A nanobody against a DUF2794 domain-containing protein

The starting design is a nanobody (VHH) modelled against the strands and adjoining loops of a DUF2794 domain-containing protein from Alphaproteobacteria.

Target sequence: MQTVSPTARPKPEPVMWTRRELDTILRVYGRFVAQGEWKDYAIDGLRTEAVFSIFRRHSEMPMFSVIKTPADANRQGQFKVVSVSGQILKRGHDLTQVMTVFDKKKFRVID

Starting nanobody: EVQLVESGGGVVQPGGSLRLSCVASRIIDRLLIMAWYRQTPGNQRDWLATIYSDDKTAYADSVKGRFTVSRDNAKNTVYLQMNSLRPEDTALYYCRDLVRDYWGQGTLVTVSS

Co-folded model of the target and the binder:
């Protein structure tokens, strides 16, 4: 007998963050929460992407999304950081390197 | 294939209101981060508003207080409520899925005196 489903055909599994990927994001996230700049986050898995959404404490500050798109791994890289207005702030193959976008001075200056 | 379809545009007098809709096709499993833009001829698309998965929102200064983005997950639809419309709001309005980078084809809003 196939699994629990009579249709048994593979369903699209959501894209998931690995433990190491989440640890990488959360180390950066924890720094900004400690500074009072980031308030909350959400983690979502879609059929084609995994999304880590970052919500800032002040409504006038841009909100950010860290997006994993496995289909892009052989192009410009599967990881990107996107602003509230849809601008890609950094993309690449290595999540740690992509997360360095938040080391830039502009993310530490205006609240 | 068309993934996002805007509707609700039309002709309205200054001071009037319109509600735009953006319906996502069934191939989009769910909406997470959706945004509205507008474009006038010869110009780049201007960002207006973004709505996140937990319904947190952000707005461009030019529309803050007049426009409200919202959504209905059961209908796979995002809305832009536009109040106190001005002639300078005349534009082609687009919705965009910021995660998947899908754009709609736009709906025209004309605010005429």
């Amino acid at each position: 007998m196939q699994t629990v489903s009579p249709t048994a055909r593979p369903k699209p599994e959501p894209v998931m963050w690995t433990r190491r990927e989440l640890d990488t994001i959360l180390r950066v996230y924890g720094r900004f929460v400690a500074q009072g700049e980031w308030k909350d986050y959400a983690i979502d898995g879609l059929r084609t992407e995994a999304v880590f959404s970052i919500f800032r404490r002040h409504s006038e500050m841009p909100m950010f999304s860290v997006i994993k798109t496995p289909a892009d791994a052989n192009r410009q890289g599967q990881f990107k950081v996107v602003s509230v207005s849809g601008q890609i702030l950094k993309r690449g193959h290595d999540l740690t390197q992509v997360m360095t976008v938040f080391d830039k001075k502009k993310f530490r200056v205006i609240d | 294939e068309v993934q996002l379809v805007e509707s609700g545009g039309g002709v309205v007098q200054p001071g009037g209101s319109l509600r735009l809709s953006c319906v996502a096709s069934r191939i989009i499993d769910r909406l997470l981060i959706m945004a509205w833009y507008r474009q006038t001829p010869g110009n780049q698309r201007d960002w207006l508003a973004t709505i996140y998965s937990d319904d947190k929102t952000a707005y461009a200064d030019s529309v803050k207080g007049r426009f409200t983005v919202s959504r209905d997950n059961a209908k796979n639809t995002v809305y832009l409520q536009m109040n106190s419309l001005r002639p300078e709001d005349t534009a082609l309005y687009y919705c965009r899925d910021l995660v998947r980078d899908y754009w709609g084809q736009g709906t025209l809003v004309t605010v005429s005196s």

Residues are numbered sequentially along each chain, not by an antibody scheme. In CDR1, Arg30 forms a salt bridge with target Asp44, beside Leu32. CDR2 covers target Phe55, Met63 and Val84, while CDR3 reaches target Glu49, Val51, Ile67 and Gly86. Framework residues Tyr37 and Trp47 meet the target's Val84–Ser85 loop.

All structures here, and every gain, loss or lack of effect, are estimated by computation rather than measured. Each candidate makes its changes to the running best nanobody and is compared with it.

(1) The first candidate makes two CDR2 changes, K56F and A58Y. Lys56 lies against target Phe55, and Ala58 only grazes target Met63 and Val84. Predicted affinity increases greatly, and this becomes the running best. Phe56 keeps the contact with Phe55, and Tyr58 rests on Met63 and Val84, although the binder's Tyr52 loses touch with Val84. Aromatic rings probably cover this hydrophobic patch better than lysine and alanine, but their separate shares are unknown.

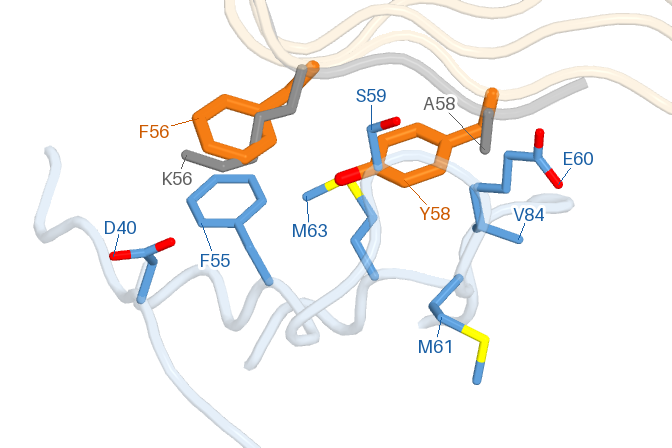
K56F and A58Y near target Phe55, Met63 and Val84, with old side chains gray, new ones orange and target residues blue. The close-ups each come from a single predicted structure, whose polar contacts are dashed; the description keeps to bonds found in a majority of the models.

(2) I33L in CDR1 is paired with V99I in CDR3. Ile33 contacts target Met63, and Val99 sits against target Glu49, Val51 and Ile67. The modelled interaction gets much weaker. Ile99 keeps those neighbours and adds a backbone hydrogen bond to target Lys80, but Leu33 merely brushes target Pro62 and Ser65. CDR2 shifts toward target residues 60–62, with Tyr52 leaving Met63 and Phe56 leaving Phe55. Losing that hydrophobic packing may outweigh the new contacts.

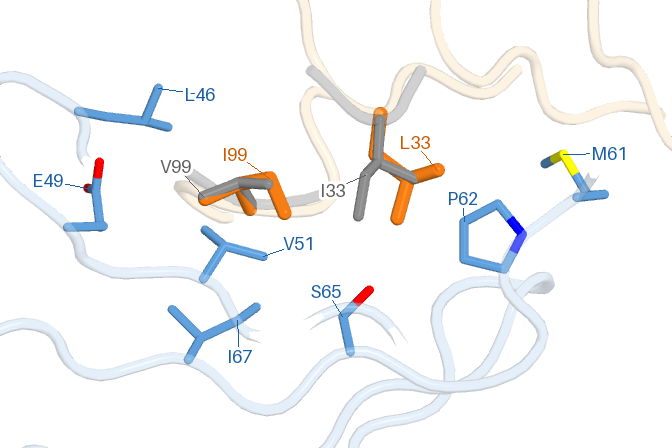
I33L and V99I with target Val51, Pro62, Ser65 and Ile67.

(3) This candidate combines T50L and L98G. Thr50, in CDR2, touches target Val84 and hydrogen-bonds to its backbone; Leu98, in CDR3, lies over target Gly86. The pair is strongly disfavored by the calculation, which finds no reliable binding arrangement. Leucine lacks threonine's hydroxyl and glycine has no side chain, so either change could loosen the hold on this target loop.

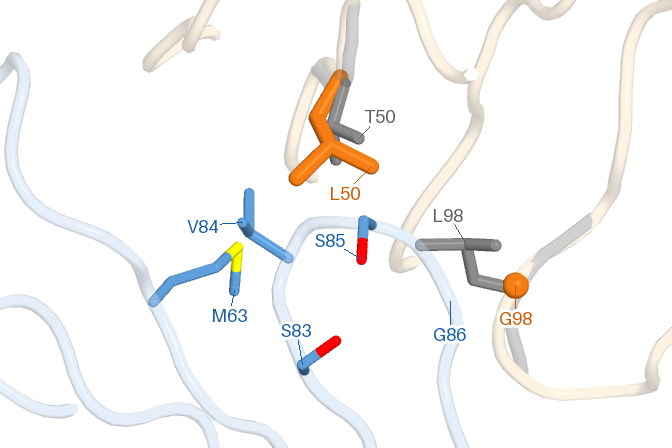
T50L and L98G beside target Val84, Ser85 and Gly86.

(4) V99I now appears alone, adding a methylene group where Val99 meets target Glu49, Val51 and Ile67. Predicted affinity is far lower, and the nanobody's placement becomes uncertain. This change could therefore account for the loss in candidate 2 by itself. The site may have little room beyond valine.

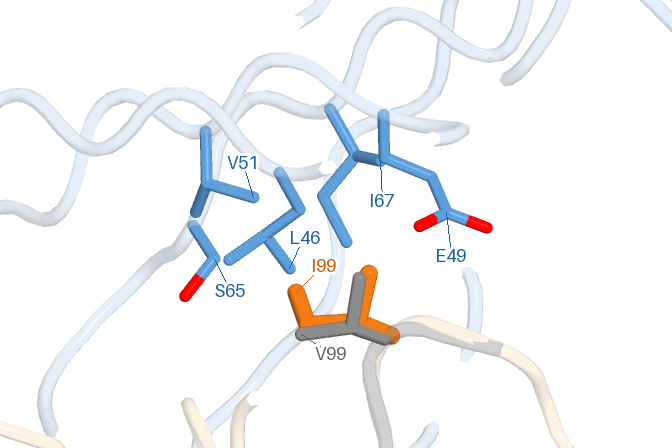
V99I among target Glu49, Val51 and Ile67.

(5) D29E and L98E introduce glutamate into CDR1 and CDR3. Asp29 hydrogen-bonds to the backbone of target Arg47, and Leu98 covers target Gly86. Together they are predicted to diminish binding sharply, with no dependable model of the complex. A longer acid might misplace the hydrogen bond, or a charge might be poorly accommodated against Gly86.

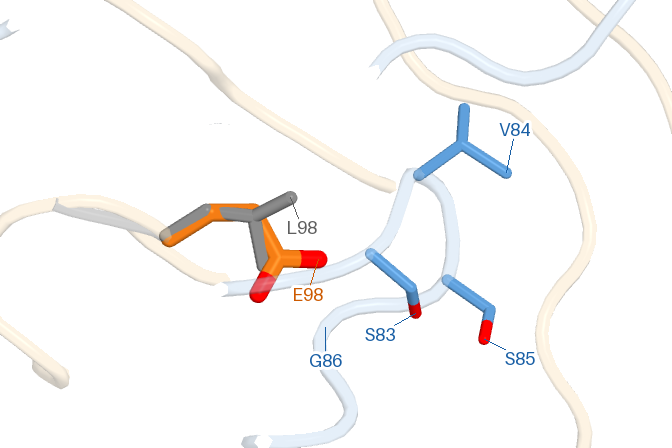
L98E beside target residues Ser83 to Gly86.

(6) Next come I27M in CDR1 and R100P in CDR3. The backbone of Ile27 hydrogen-bonds to target Arg47, and Arg100 forms a salt bridge with target Glu49. Predicted affinity decreases steeply, and the docking is unresolved. Proline removes the positive charge and constrains the loop, a plausible cause, though the methionine's part is unknown.

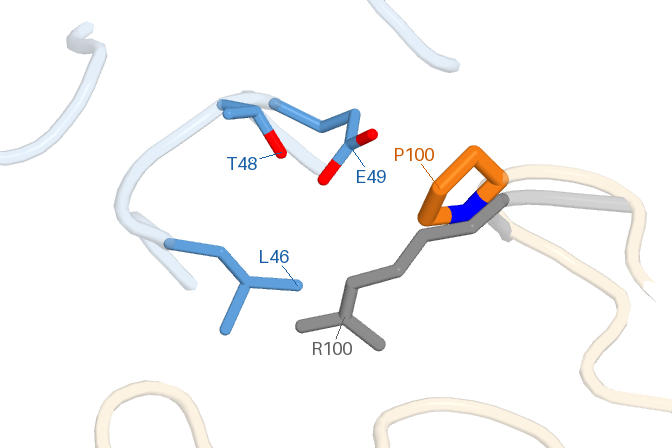
R100P near target Leu46, Thr48 and Glu49.

(7) Y52W and Y58T alter both CDR2 tyrosines. Tyr52 now contacts target Ala42, Phe55 and Met63 and hydrogen-bonds to target Asp44, while Tyr58 covers target Met63 and Val84. The calculation heavily disfavors this candidate and cannot place it with confidence. Tryptophan is bulkier and lacks the hydroxyl, and threonine offers much less surface, so both positions may suffer.

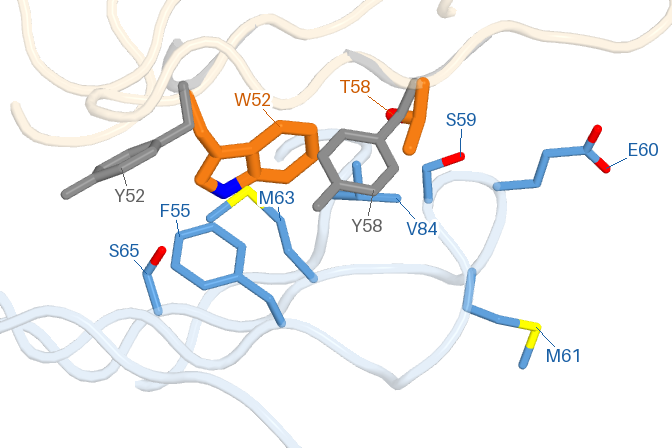
Y52W and Y58T with target Phe55, Met63 and Val84.

(8) I33T accompanies Y58G. Both outgoing residues touch target Met63, and Tyr58 also reaches target Val84. The modelled interaction becomes far weaker, and no trustworthy arrangement emerges. Each change removes nonpolar surface, which together would probably leave Met63 poorly covered.

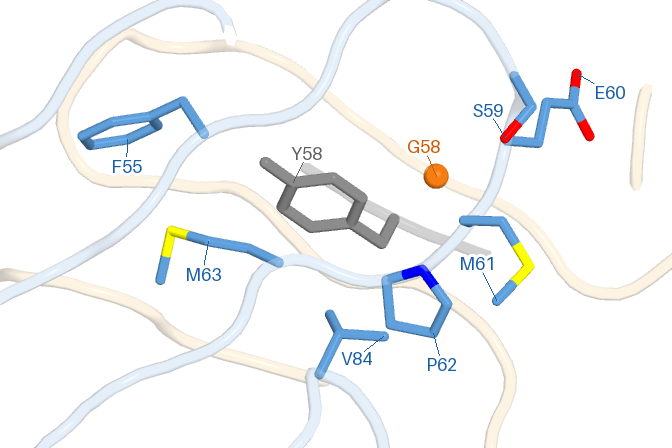
Y58G near target Pro62, Met63 and Val84.

(9) R30Y and L32F place aromatic rings in CDR1. Arg30 pairs with target Asp44, hydrogen-bonds to the Gly45 backbone and leans on Leu46; Leu32 nestles against target Asp44, Leu46 and Val51. Predicted affinity is much lower, with the binding mode left undefined. Tyrosine cannot supply the salt bridge, and phenylalanine may crowd the space that leucine fills.

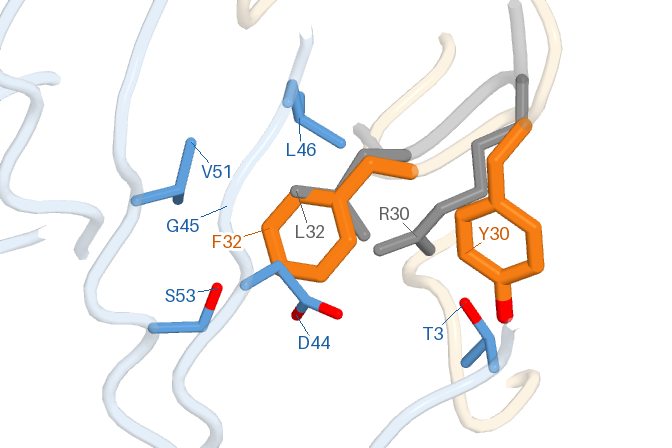
R30Y and L32F with target Asp44, Gly45, Leu46 and Val51.

(10) L31P changes a CDR1 residue that has no persistent contact with the target. It is predicted to diminish binding greatly, and the nanobody finds no clear seat. Direct contacts do not explain this. Proline restricts the backbone and removes its amide hydrogen, which might displace the binder's neighbouring Arg30 and Leu32.

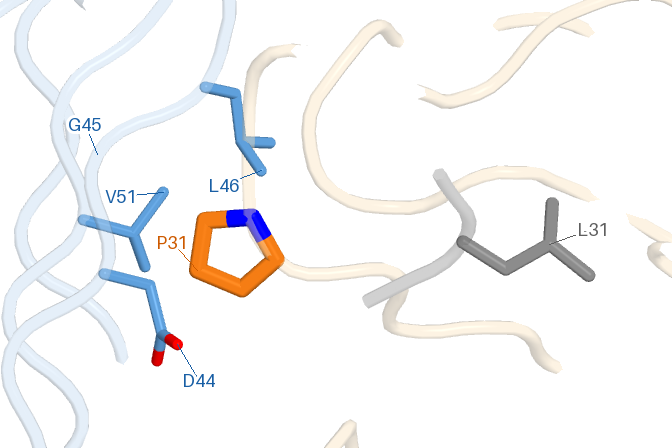
L31P with target Asp44, Gly45, Leu46 and Val51.

(11) F56W is combined with L98K. Phe56 rests against target Phe55, and Leu98 against target Gly86. A large decrease in predicted affinity follows, without a credible bound structure. The larger ring could fit poorly beside Phe55, or lysine could bring an unpartnered charge to the interface; the pair does not distinguish these explanations.

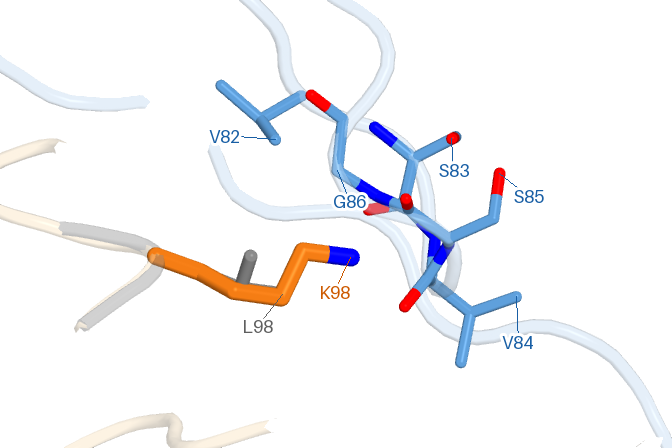
L98K beside target residues Val82 to Gly86.

(12) This candidate carries L32I and Y58P. Leu32 contacts target Asp44, Leu46 and Val51, and Tyr58 contacts target Met63 and Val84. It is strongly disfavored by the calculation, and its orientation on the target is uncertain. Isoleucine branches closer to the backbone than leucine, while proline removes the aromatic ring and may distort the binder's strand.

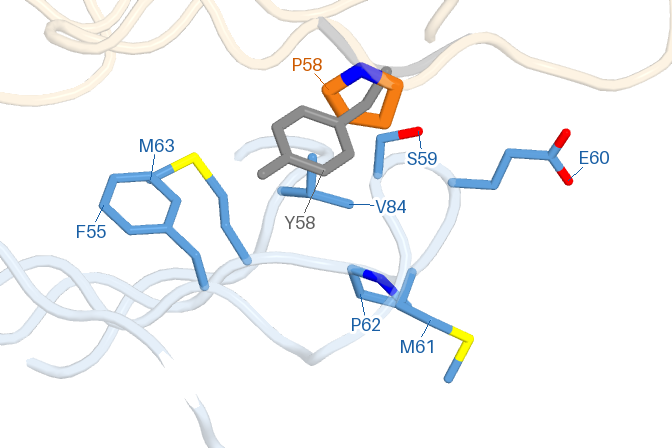
Y58P near target Pro62, Met63 and Val84.

(13) L98H alone replaces the leucine over target Gly86 with a polar ring. Predicted affinity decreases markedly. His98 nevertheless contacts target Ser85 as well as Gly86, and the binder's Tyr52, Asp54 and Phe56 gain contacts with target Val84, Phe55 and Met63, respectively. The contacts do not account for the loss, though burying a polar ring may be costly.

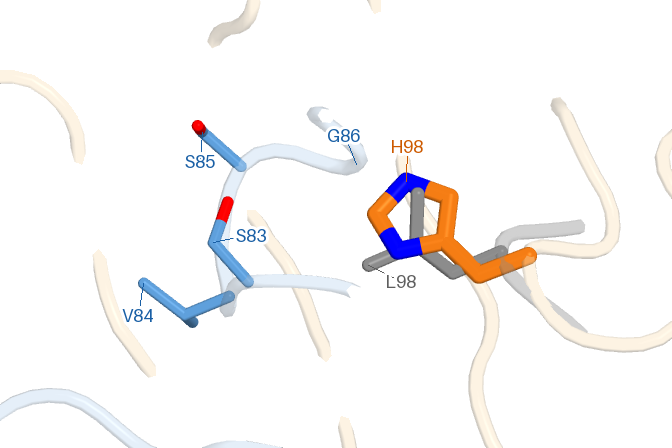
L98H beside target Val84, Ser85 and Gly86.

(14) L98F puts a nonpolar ring in place of the same leucine over target Gly86. The modelled interaction again gets much weaker, this time without a reliable placement. Polarity alone therefore cannot explain the behaviour of position 98. Taken with the other replacements, this suggests that leucine's size and shape matter as well as its hydrophobicity.

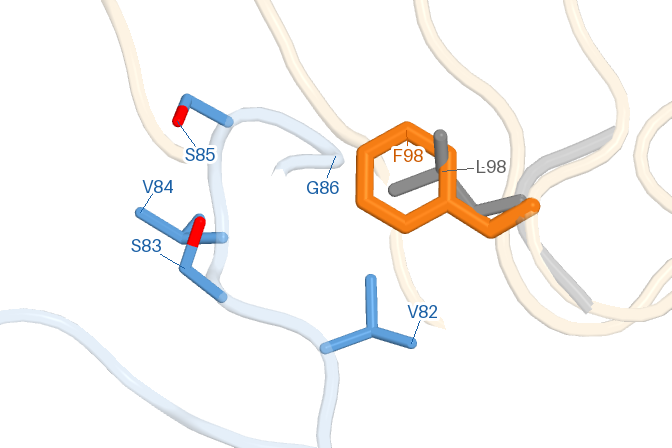
L98F beside target residues Val82 to Gly86.

(15) T57N changes the CDR2 residue between Phe56 and Tyr58, where threonine makes no lasting contact with the target. The change is predicted to boost binding, and it is carried into the running best. Asn57 also stays clear of the target, but the binder's Tyr52 now nestles against target Asp44 besides hydrogen-bonding to it. The benefit may be indirect, through the conformation of CDR2.

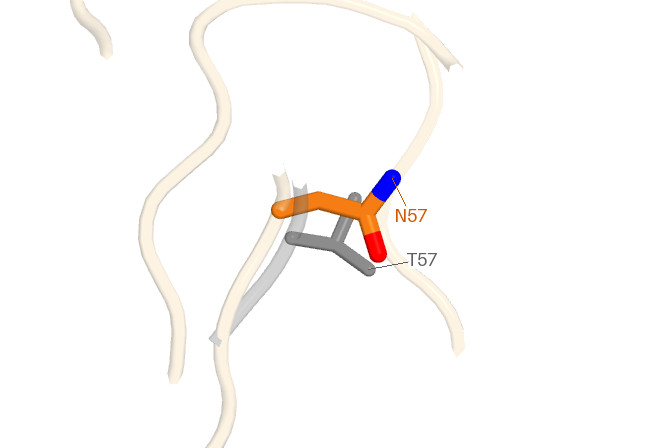
T57N, with no target residue near enough to be drawn.

(16) Y52F and D54N are both CDR2 changes. Tyr52 contacts target Ala42, Asp44, Phe55 and Met63, with a hydrogen bond to Asp44; Asp54 has no regular target partner. Predicted affinity is far lower. Phe52 keeps Phe55 and Met63 and meets target Ser53, but loses Ala42 and Asp44, while Asn54 touches Phe55. The binder's Ile33 and Tyr58 lose target Met63 and Pro62, respectively. The missing hydroxyl is a likely cause, although D54N may contribute.

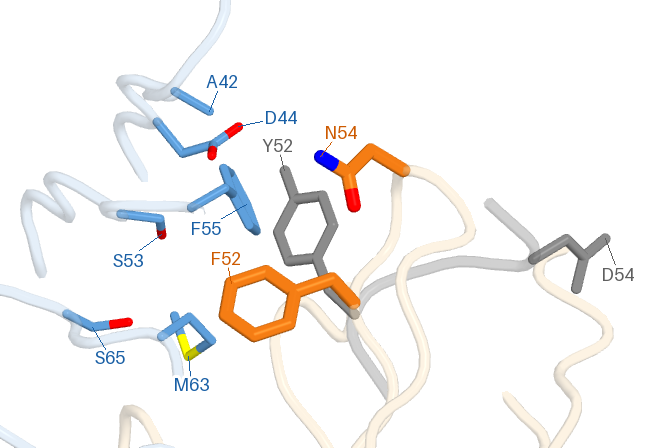
Y52F and D54N with target Ala42, Asp44, Ser53, Phe55 and Met63.

(17) I33E is paired with R100F. Ile33 contacts target Met63, whereas Arg100 now only skims target Leu46, Thr48 and Glu49. The calculation strongly disfavors the pair and yields no convincing complex. Glutamate would put a charge beside nonpolar Met63, and phenylalanine would remove a positive charge near Glu49; either could be responsible.

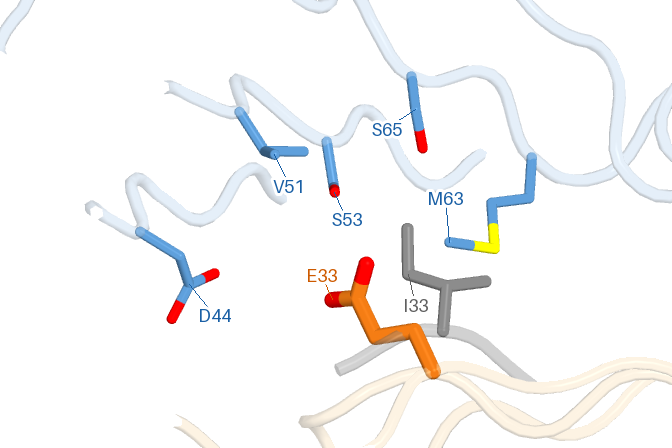
I33E with target Asp44, Ser53, Met63 and Ser65.

(18) Y58G alone removes the ring lying against target Pro62, Met63 and Val84. Predicted affinity decreases, though more moderately than in the other losses. Gly58 retains only a glancing contact with Val84, while the binder's Ile33 loses target Met63 and Tyr52 loses its packing against target Asp44. Tyr58 thus appears both to cover the hydrophobic patch and to steady nearby contacts.

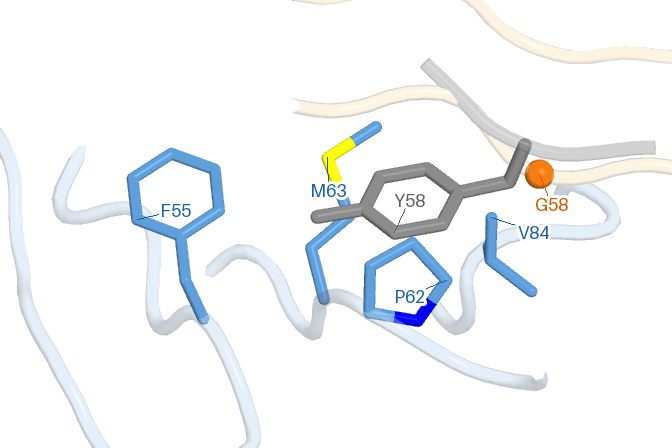
Y58G with target Phe55, Pro62, Met63 and Val84.

The best design overall is candidate 15, which carries K56F, T57N and A58Y. Its predicted affinity is far higher than that of the starting design, and its interface is modelled with confidence.

Final nanobody: EVQLVESGGGVVQPGGSLRLSCVASRIIDRLLIMAWYRQTPGNQRDWLATIYSDDFNYYADSVKGRFTVSRDNAKNTVYLQMNSLRPEDTALYYCRDLVRDYWGQGTLVTVSS

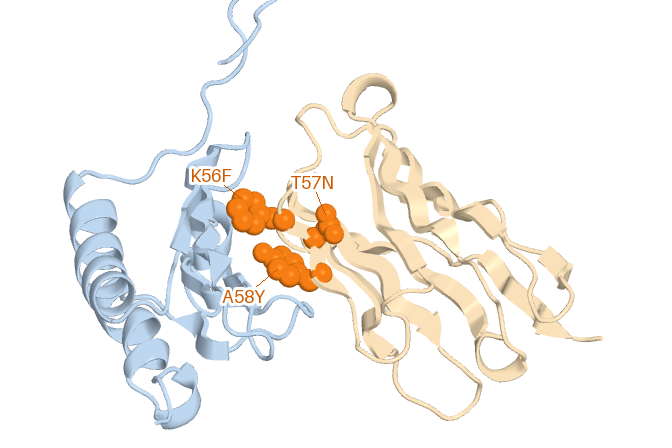
The final complex, with the target pale blue, the binder pale orange and side chains that differ from the start shown as orange spheres.

The predictions favor aromatic cover for the target's Phe55, Pro62, Met63 and Val84. Binder Phe56 and Tyr58 provide it, with nonpolar Ile33 alongside and Tyr52 adding a hydrogen bond to target Asp44. Asparagine is preferred to threonine at binder position 57, apparently indirectly.

Around this patch, the favored design keeps its original residues. Positively charged Arg30 pairs with target Asp44, and Asp29 bonds to the backbone of target Arg47. Binder Tyr37, Thr50 and Arg96 hydrogen-bond to the backbone of the target's Val84–Gly86 loop, with Trp47 lying against it. Aliphatic side chains fill the remaining sites: Leu32 by target Leu46 and Val51, Leu98 over target Gly86, and Val99 by target Val51 and Ile67.

The clearest things to avoid in the binder, each disfavored as a single change, are isoleucine at 99, histidine or phenylalanine at 98, proline at 31 and glycine at 58. Replacing Arg30, Leu32, Ile33, Thr50, Tyr52 or Arg100 is also disfavored, but only as part of paired changes, so their individual requirements are less certain.